# Substitutions in a nanobody designed against a DUF3263 protein

The target, a DUF3263 domain-containing protein from Mycolicibacterium (possibly one domain of it): MATLNDLEQRMLDLEREDWSTSPGGKELAIRERLGLRVMRYYQLLNRLITTEAALAYDPITVNRLLRIRDRRHEAREKARA

The starting nanobody: QVQLQESGGGLVQPGGSLRLSCAASGTISSIKAMGWYRQAPGKERELVASILRSGKLYYAESVEGRFTISRDNVKNTLYLQMNSLKPEDTAMYYCRDIFGLSWGQGTQVTVSS

Structure prediction before any mutation:
């Protein structure tokens, strides 16, 4: 099983933090701590959370992110019906 | 498509044991990780235990040492052995292909004196 590189671990560590009261702070952290544009960060994150390596590294965080994906998918399916 | 059917729930006294089963069918070769989740009344579903295709295990802190996840690749069945059950383990328990999109019906576990 492949392991996560440093950036991937730092992305999940950042997601593990509670940003519910500071969403602008999260975007700043993405830029300042990771050196990524916000759009690129989410492109990478969306691919990362469907990997065995990510689930092995932080099952709680990955599971939460997958459920958010699930809710977004359900919402899009309902909007198209 | 993968179909999952949970069974083995029931009513048990504190300190008791139950073994949940999850029969998998369909395109099961695509499953990378399986897990058990639970949802108590008024709470969100939480991951209880998972097993990766590699065999790597995860347990939530609240169940570590009491619950054991395992699988039988001949029967295509996932198990959750639950020992030393407590009232706070009362919940609907779901088996899931972790990367999949759908949930099954679940099986109810009630721990009550």
């Amino acid at each position: 099983m492949a392991t996560l590189n440093d950036l991937e671990q730092r992305m999940l560590d950042l997601e593990r933090e509670d940003w519910s009261t500071s969403p602008g702070g999260k975007e700043l952290a993405i830029r300042e701590r990771l050196g990524l544009r916000v759009m690129r960060y989410y492109q990478l994150l969306n691919r990362l959370i469907t990997t065995e390596a990510a689930l092995a590294y932080d099952p709680i965080t990955v599971n939460r992110l997958l459920r958010i994906r699930d809710r977004r998918h359900e919402a899009r399916e309902k909007a198209r019906a | 498509q993968v179909q999952l059917q949970e069974s083995g729930g029931g009513l048990v006294q504190p300190g008791g044991s139950l073994r949940l089963s999850c029969a998998a069918s369909g395109t099961i070769s695509s499953i990378k990780a399986m897990g058990w989740y639970r949802q108590a009344p008024g709470k969100e579903r939480e991951l209880v235990a998972s097993i990766l295709r590699s065999g790597k295990l995860y347990y939530a802190e609240s169940v570590e040492g009491r619950f054991t996840i395992s699988r039988d690749n001949v029967k295509n069945t996932l198990y959750l052995q639950m020992n030393s059950l407590k009232p706070e383990d009362t919940a609907m328990y779901y088996c899931r292909d972790i990367f999949g999109l759908s949930w099954g019906q679940g099986t109810q576990v009630t721990v009550s004196s």

The site was mostly helical. In the starting model, the binder's CDR1 and CDR2 faced target E52, L55, A56 and P59. Its CDR3 stretched from target T50 across L55 and L66 to R69, D70 and H73, and its framework met target N63 and R67. Residues are numbered sequentially along each chain, without an antibody numbering scheme.

All structures and binding effects here were computed, and none was measured. Each step was made on the working design, the best so far, and compared with it. Substitutions were carried forward only when predicted affinity rose.

## The CDR loops across the site

Step 1 made K32I, L57T and I98V. Binder K32 had rested against target E52 and binder I98 against target L55, while binder L57 had no lasting contact. Predicted affinity rose, and all three entered the working design. Binder I32 and V98 kept the same partners, T57 stayed off the target, and K56 lost its contact with target A56. The contacts did not explain the gain or single out a substitution.

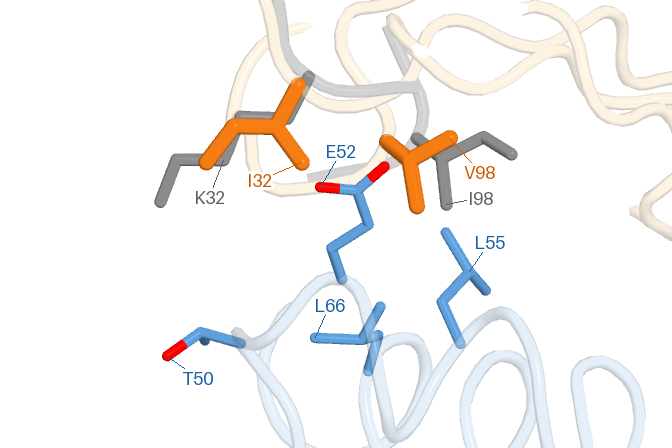
I98V and K32I near target T50, E52, L55 and L66, with old side chains in gray, new ones in orange and target residues in blue. Each close-up shows one of several predicted models, with close polar atoms joined by dashes; the text counts only contacts that most of the models share.

Step 2 combined S54H, Y58D and L101F. Binder S54 had grazed target E52, Y58 had lain against target P59, and L101 against target R69 and H73. Predicted affinity fell, and the complex could not be modelled reliably. Aspartate may have been a poor partner for the nonpolar proline ring, or either new ring may have crowded its surroundings.

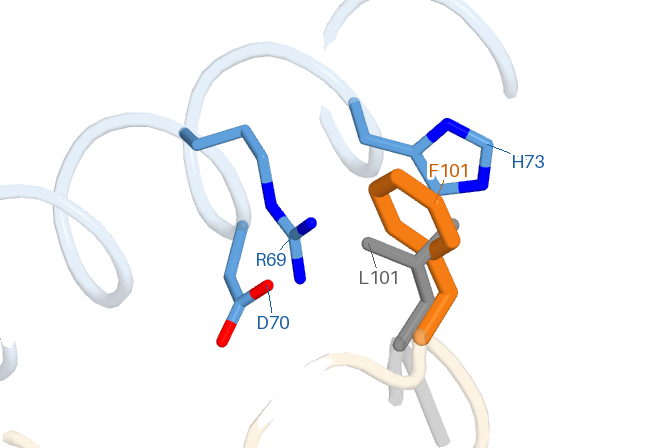
L101F beside target R69, D70 and H73.

Step 3 made only L101A, shortening the binder leucine that met target R69 and H73. Predicted affinity fell sharply, with no dependable placement of the nanobody. Leucine can cover the carbon stem of an arginine and the face of a histidine, and alanine was probably too short to do so.

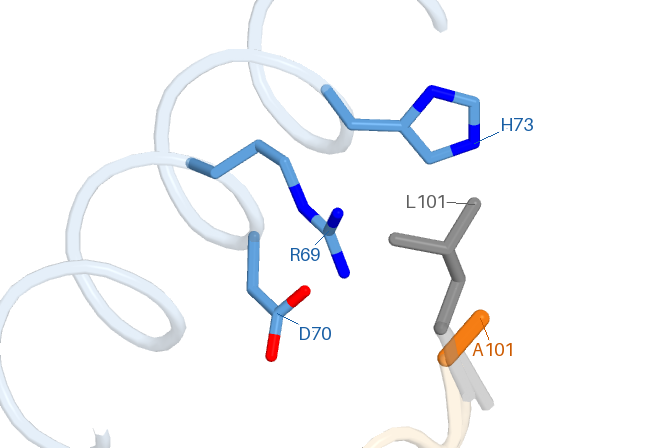
L101A beside target R69, D70 and H73.

## CDR3 around target L55, L66 and R69

Step 4 paired I32K with F99L. Binder I32 had touched target E52. Binder F99 had sat among target T50, T51, L55 and L66, its backbone hydrogen-bonded to target R69. The pair lowered predicted affinity and left the binding mode uncertain. Leucine may have filled this largely nonpolar patch less well than a flat ring, though the two substitutions were not separated here.

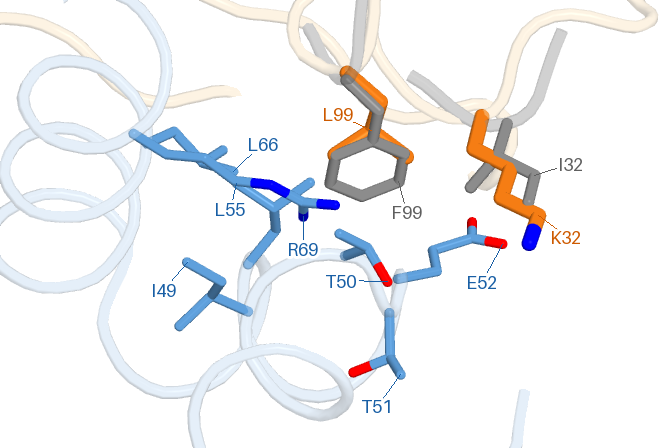
F99L and I32K with target T50, T51, E52, L55, L66 and R69.

In step 5, R96Y accompanied F99I. Binder R96 had formed a salt bridge with target D70 while lying near the like charge of target R69, and binder F99 had occupied the patch by target L55 and L66. A large fall in predicted affinity followed, and no trustworthy complex emerged. Losing the salt bridge, the ring or both could have outweighed any relief from charge repulsion.

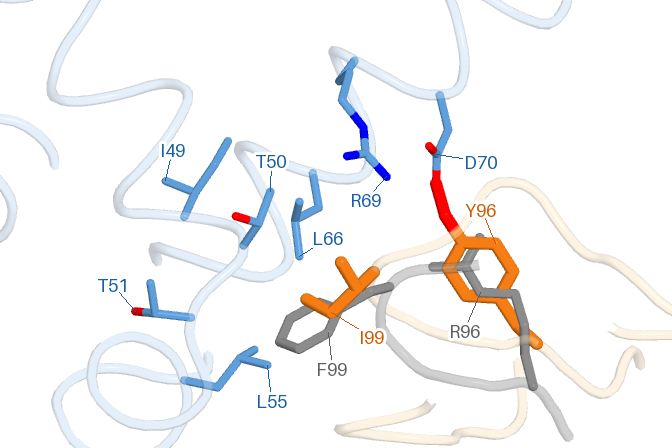
F99I and R96Y with target T50, L55, L66, R69 and D70.

Step 6 tested V98P, at a binder valine that contacted target L55. Predicted affinity fell steeply, and the nanobody's position was unresolved. Proline restricts the backbone and lacks an amide hydrogen, so it may have distorted the adjoining stretch, where binder F99 and G100 hydrogen-bonded to target R69.

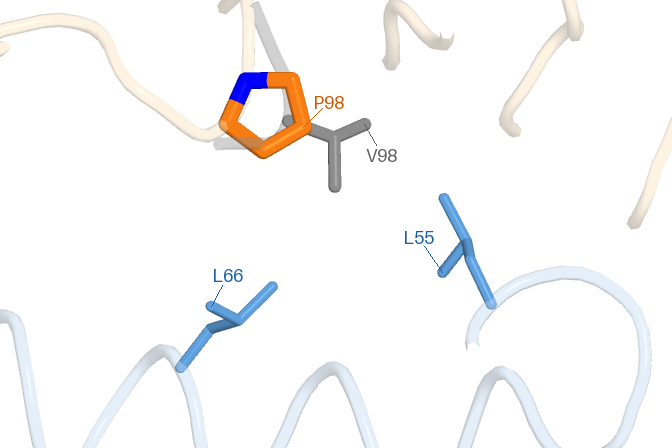
V98P, laid onto the earlier design's pose, near target L55 and L66.

Step 7 brought R53M and F99G. Binder R53 had only brushed target E52, whereas F99 had touched target T50, T51, L55 and L66. Predicted affinity fell a long way, without a credible bound arrangement. Glycine presumably left the patch empty and loosened the loop, although removing a positive charge near target E52 could also have contributed.

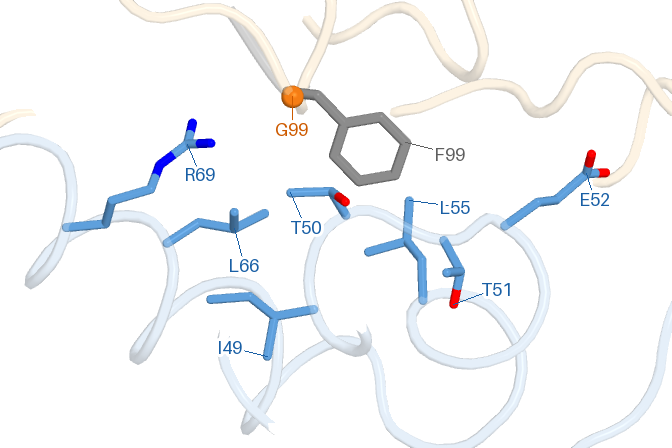
F99G with target T50, T51, L55, L66 and R69.

Step 8 was F99Y alone, adding a hydroxyl to the binder ring that lay among target T50, T51, L55 and L66. This brought a large fall in predicted affinity, and the model gave no firm placement. The patch probably lacked either room or a hydrogen-bonding partner for the hydroxyl.

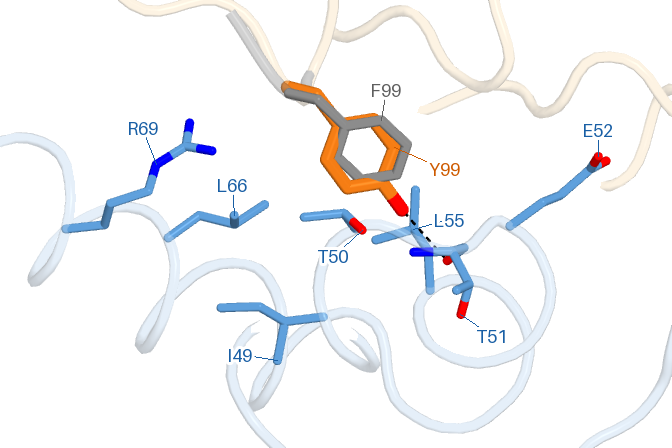
F99Y with target T50, T51, L55, L66 and R69.

Step 9 made I32N, V98I and G100S. Binder I32 had met target E52, V98 had met target L55, and the G100 backbone had bonded to target R69. Predicted affinity held about level, so the working design stayed as it was. Binder N32 still touched target E52, I98 lightly brushed target L55, L66 and R69, and S100 kept the backbone bond. Binder R53 gained a backbone hydrogen bond with target E52, while F99 lost contact with target L55. These shifts may have offset one another.

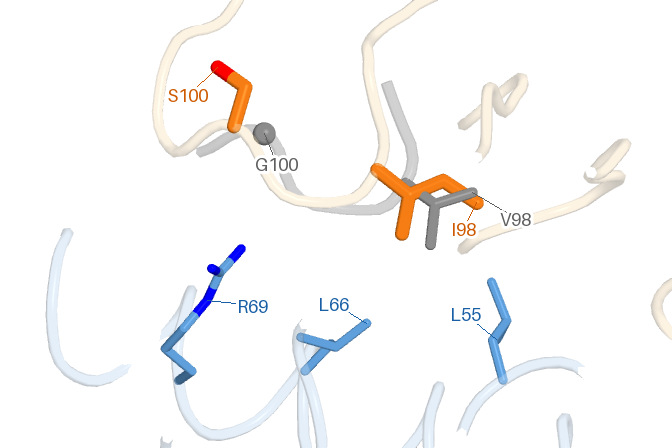
V98I and G100S near target L55, L66 and R69.

## The target E52 to P59 face and the neighboring patch

Step 10 combined L52I, Y58E and L101S. Binder L52 had lain against target E52, L55 and A56, Y58 against target P59, and L101 against target R69 and H73. Predicted affinity fell heavily, and no reliable complex was found. Serine probably shared alanine's lack of reach at binder position 101, but the new charge at 58 or the altered branching at 52 may have added to the loss.

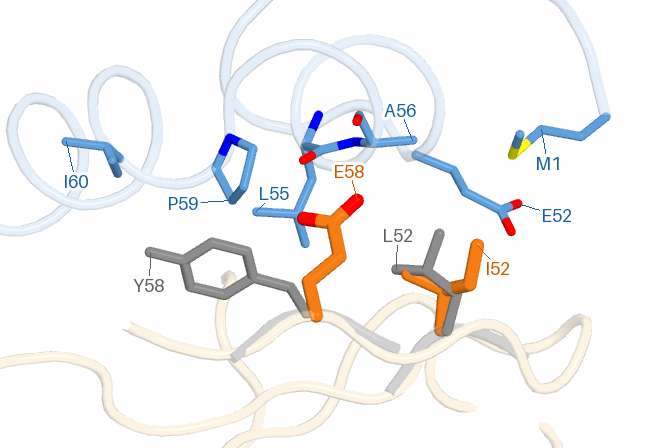
L52I and Y58E, laid onto the earlier design's pose, with target E52, L55, A56 and P59.

Step 11 made I32K by itself, returning the starting residue to a binder position that touched target E52. Predicted affinity rose, and K32 joined the working design. The lysine also lay against target E52. No salt bridge appeared, but its positive charge plausibly suited the acidic neighbor. In hindsight, the gain in step 1 likely came from L57T, I98V or both, and the fall in step 4 from F99L.

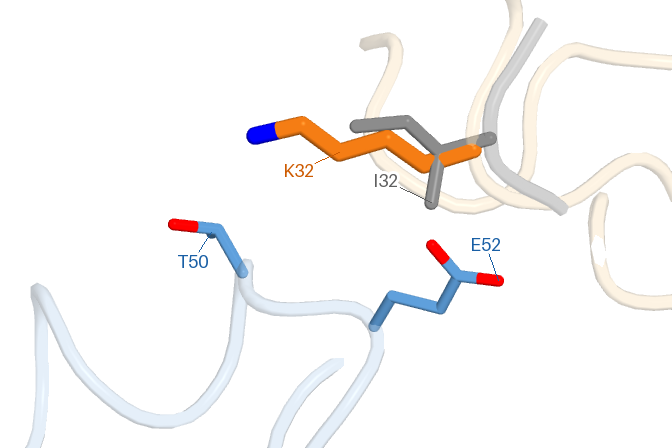
I32K near target T50 and E52.

Step 12 tried F99W, enlarging the binder ring that sat against target T50, T51, L55 and L66. Predicted affinity fell markedly. Tryptophan kept those contacts and the backbone bond to target R69, reached target E52, and hydrogen-bonded to the backbone of target I49. However, binder L101 lost its contact with target R69. The bulkier ring may have displaced the loop, costing more than the added contacts returned.

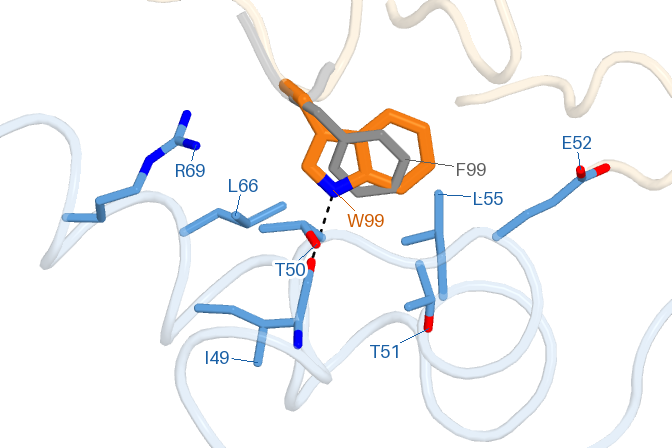
F99W with target I49, T50, T51, E52, L55, L66 and R69.

Step 13 paired A33T with Y58I. Binder A33 had only skimmed target L55, and Y58 had rested on target P59 and I60. Predicted affinity rose, and both were carried forward. Binder T33 lay against target E52 and hydrogen-bonded to it, while I58 met target L55 and P59. Binder R53 and F99 gained contact with target E52, and binder E44 with target R67, though binder L52 lost target L55. A small hydrogen-bond donor by the glutamate and a compact hydrophobe by the leucine and proline were both plausible sources of the gain, but neither was tested alone.

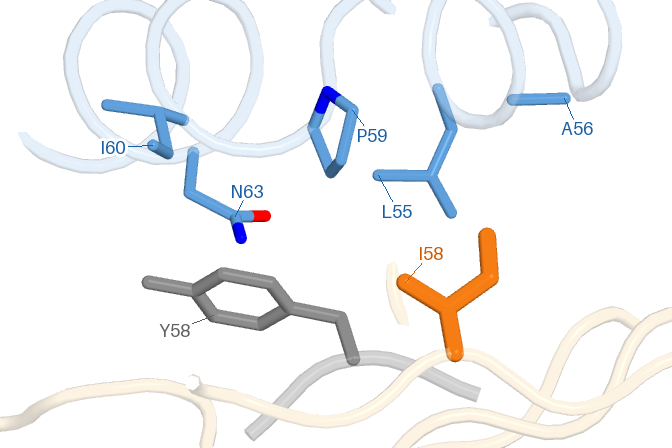
Y58I with target L55, A56, P59, I60 and N63.

Step 14 made K56M and T57L. Binder K56 had been in faint contact with target M1 and A56, and T57 had no persistent partner. Predicted affinity was essentially unchanged, and neither was kept. Binder M56 settled against target A56, while L57 stayed clear of the target. This edge of CDR2 seemed to contribute little, unless the two effects cancelled.

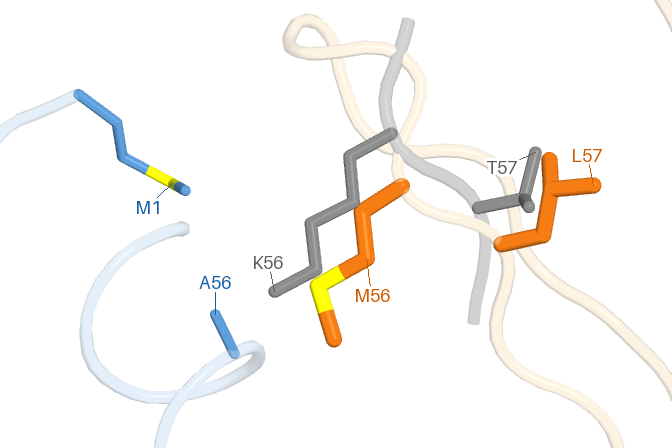
K56M and T57L near target M1 and A56.

## Polar contacts and their CDR3 neighbors

Step 15 joined T33L to G100D. Binder T33 had hydrogen-bonded to target E52, and the G100 backbone to target R69. There was a steep fall in predicted affinity, with the bound position left in doubt. Leucine could not supply threonine's side-chain hydrogen bond, and aspartate may have strained the loop or been repelled by target D70.

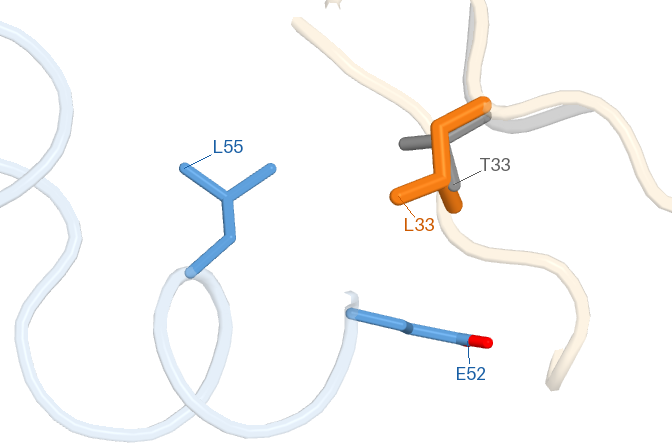
T33L beside target E52 and L55.

Step 16 made I58S, R96D and F99I. Binder I58 had covered target L55 and P59, R96 had paired with target D70 near R69, and F99 had touched target T50, T51, E52, L55 and L66. Predicted affinity fell far, and no convincing complex formed. Two nonpolar side chains shrank and a salt bridge gave way to like charges, any of which could have been responsible.

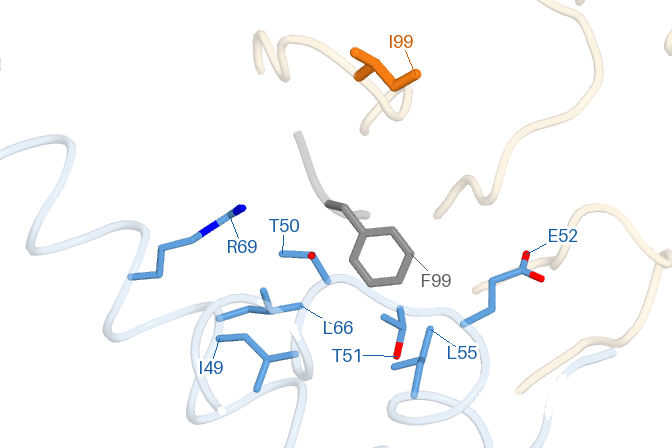
F99I, laid onto the earlier design's pose, with target T50, T51, E52, L55 and L66.

Step 17 combined T33K and L101I. Binder T33 had bonded to target E52, and L101 had leaned on target R69 and H73. The result was a large fall in predicted affinity and an unresolved binding mode. Despite its complementary charge, lysine may have been too long for threonine's place, and isoleucine's branch near the backbone may have fitted poorly.

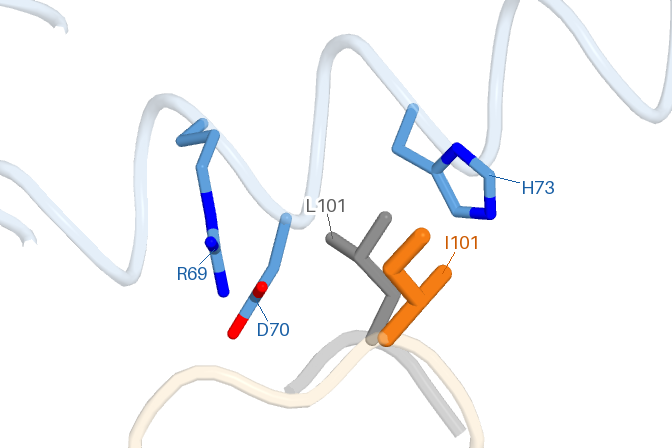
L101I, laid onto the earlier design's pose, beside target R69, D70 and H73.

Step 18 introduced L52G, F99L and G100D. Binder L52 had contacted target M1 and E52, F99 had filled the patch by target L55 and L66, and the F99 and G100 backbones had bonded to target R69. Predicted affinity fell sharply, with no secure placement. F99L was already suspect, though the lost leucine and the added aspartate could also have mattered.

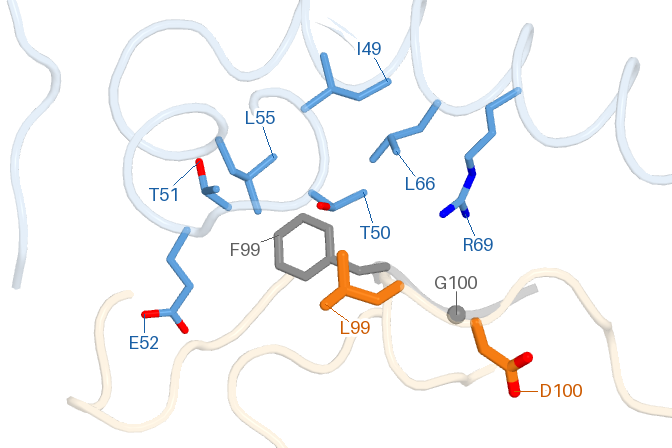
F99L and G100D, laid onto the earlier design's pose, with target T50, L55, L66 and R69.

Step 19 made V98A, F99W and G100D. Binder V98 had lightly touched target L55, L66 and R69, F99 had occupied the adjoining patch, and G100 had bonded to target R69 through its backbone. Predicted affinity fell greatly, and the complex could not be placed with confidence. F99W had been costly alone, and a smaller neighbor did not rescue it in this combination.

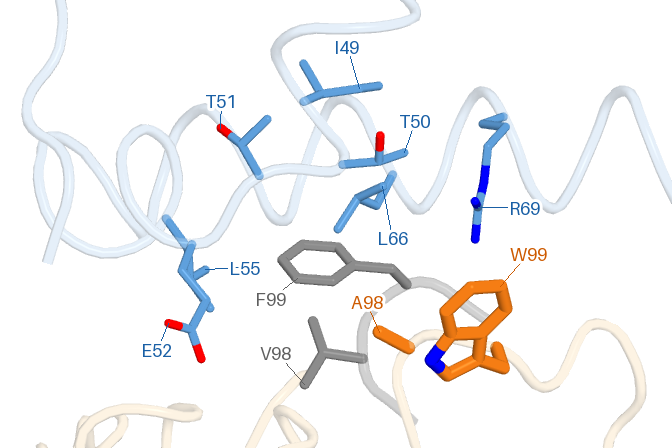
F99W and V98A, laid onto the earlier design's pose, with target T50, L55, L66 and R69.

## The resulting interface

The best design overall was the one from step 13: QVQLQESGGGLVQPGGSLRLSCAASGTISSIKTMGWYRQAPGKERELVASILRSGKTIYAESVEGRFTISRDNVKNTLYLQMNSLKPEDTAMYYCRDVFGLSWGQGTQVTVSS

It differed from the start by A33T, L57T, Y58I and I98V. Its predicted affinity was far higher, and its interface was modelled with moderate confidence. In that model, binder R53 formed a salt bridge with target E52, binder E44 formed salt bridges with target R67 and R71, and binder L47 rested against target N63.

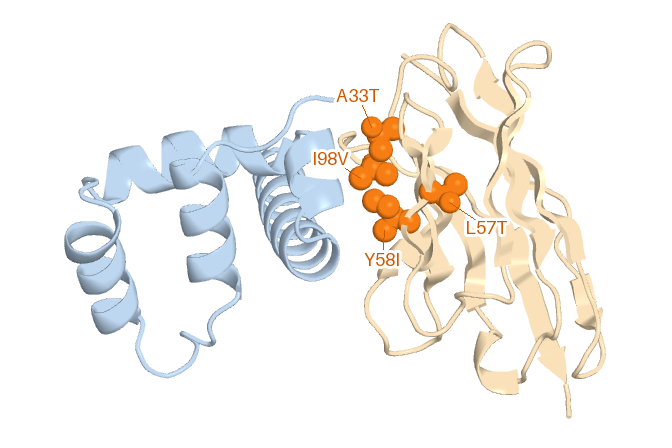
The whole final complex, with the target in pale blue, the binder in pale orange and side chains that differ from the start as orange spheres.

## What this target wants from a binder

The predictions most clearly favored a CDR3 with phenylalanine at 99, against target T50, T51, L55 and L66, and leucine at 101, against target R69 and H73. Between them, G100 hydrogen-bonded through its backbone to target R69, and serine was tolerated there in one combination. Valine suited binder position 98. Binder R96 supplied a salt bridge to target D70, although its value was never isolated.

Around target E52, the predictions favored positive or hydrogen-bonding binder residues. Lysine outperformed isoleucine at 32, and the best design had a small threonine at 33 and arginine at 53. Over target L55 and P59 it had a compact nonpolar isoleucine at 58, whose benefit could not be separated from that of T33.

The clearest things to avoid in the binder were tyrosine or tryptophan at 99, proline at 98 and alanine at 101, each of which alone greatly lowered predicted affinity. The predictions also disfavored smaller residues at 99, aspartate at 100, long side chains at 33 and acidic or small polar ones at 58, though these were tested only alongside other substitutions.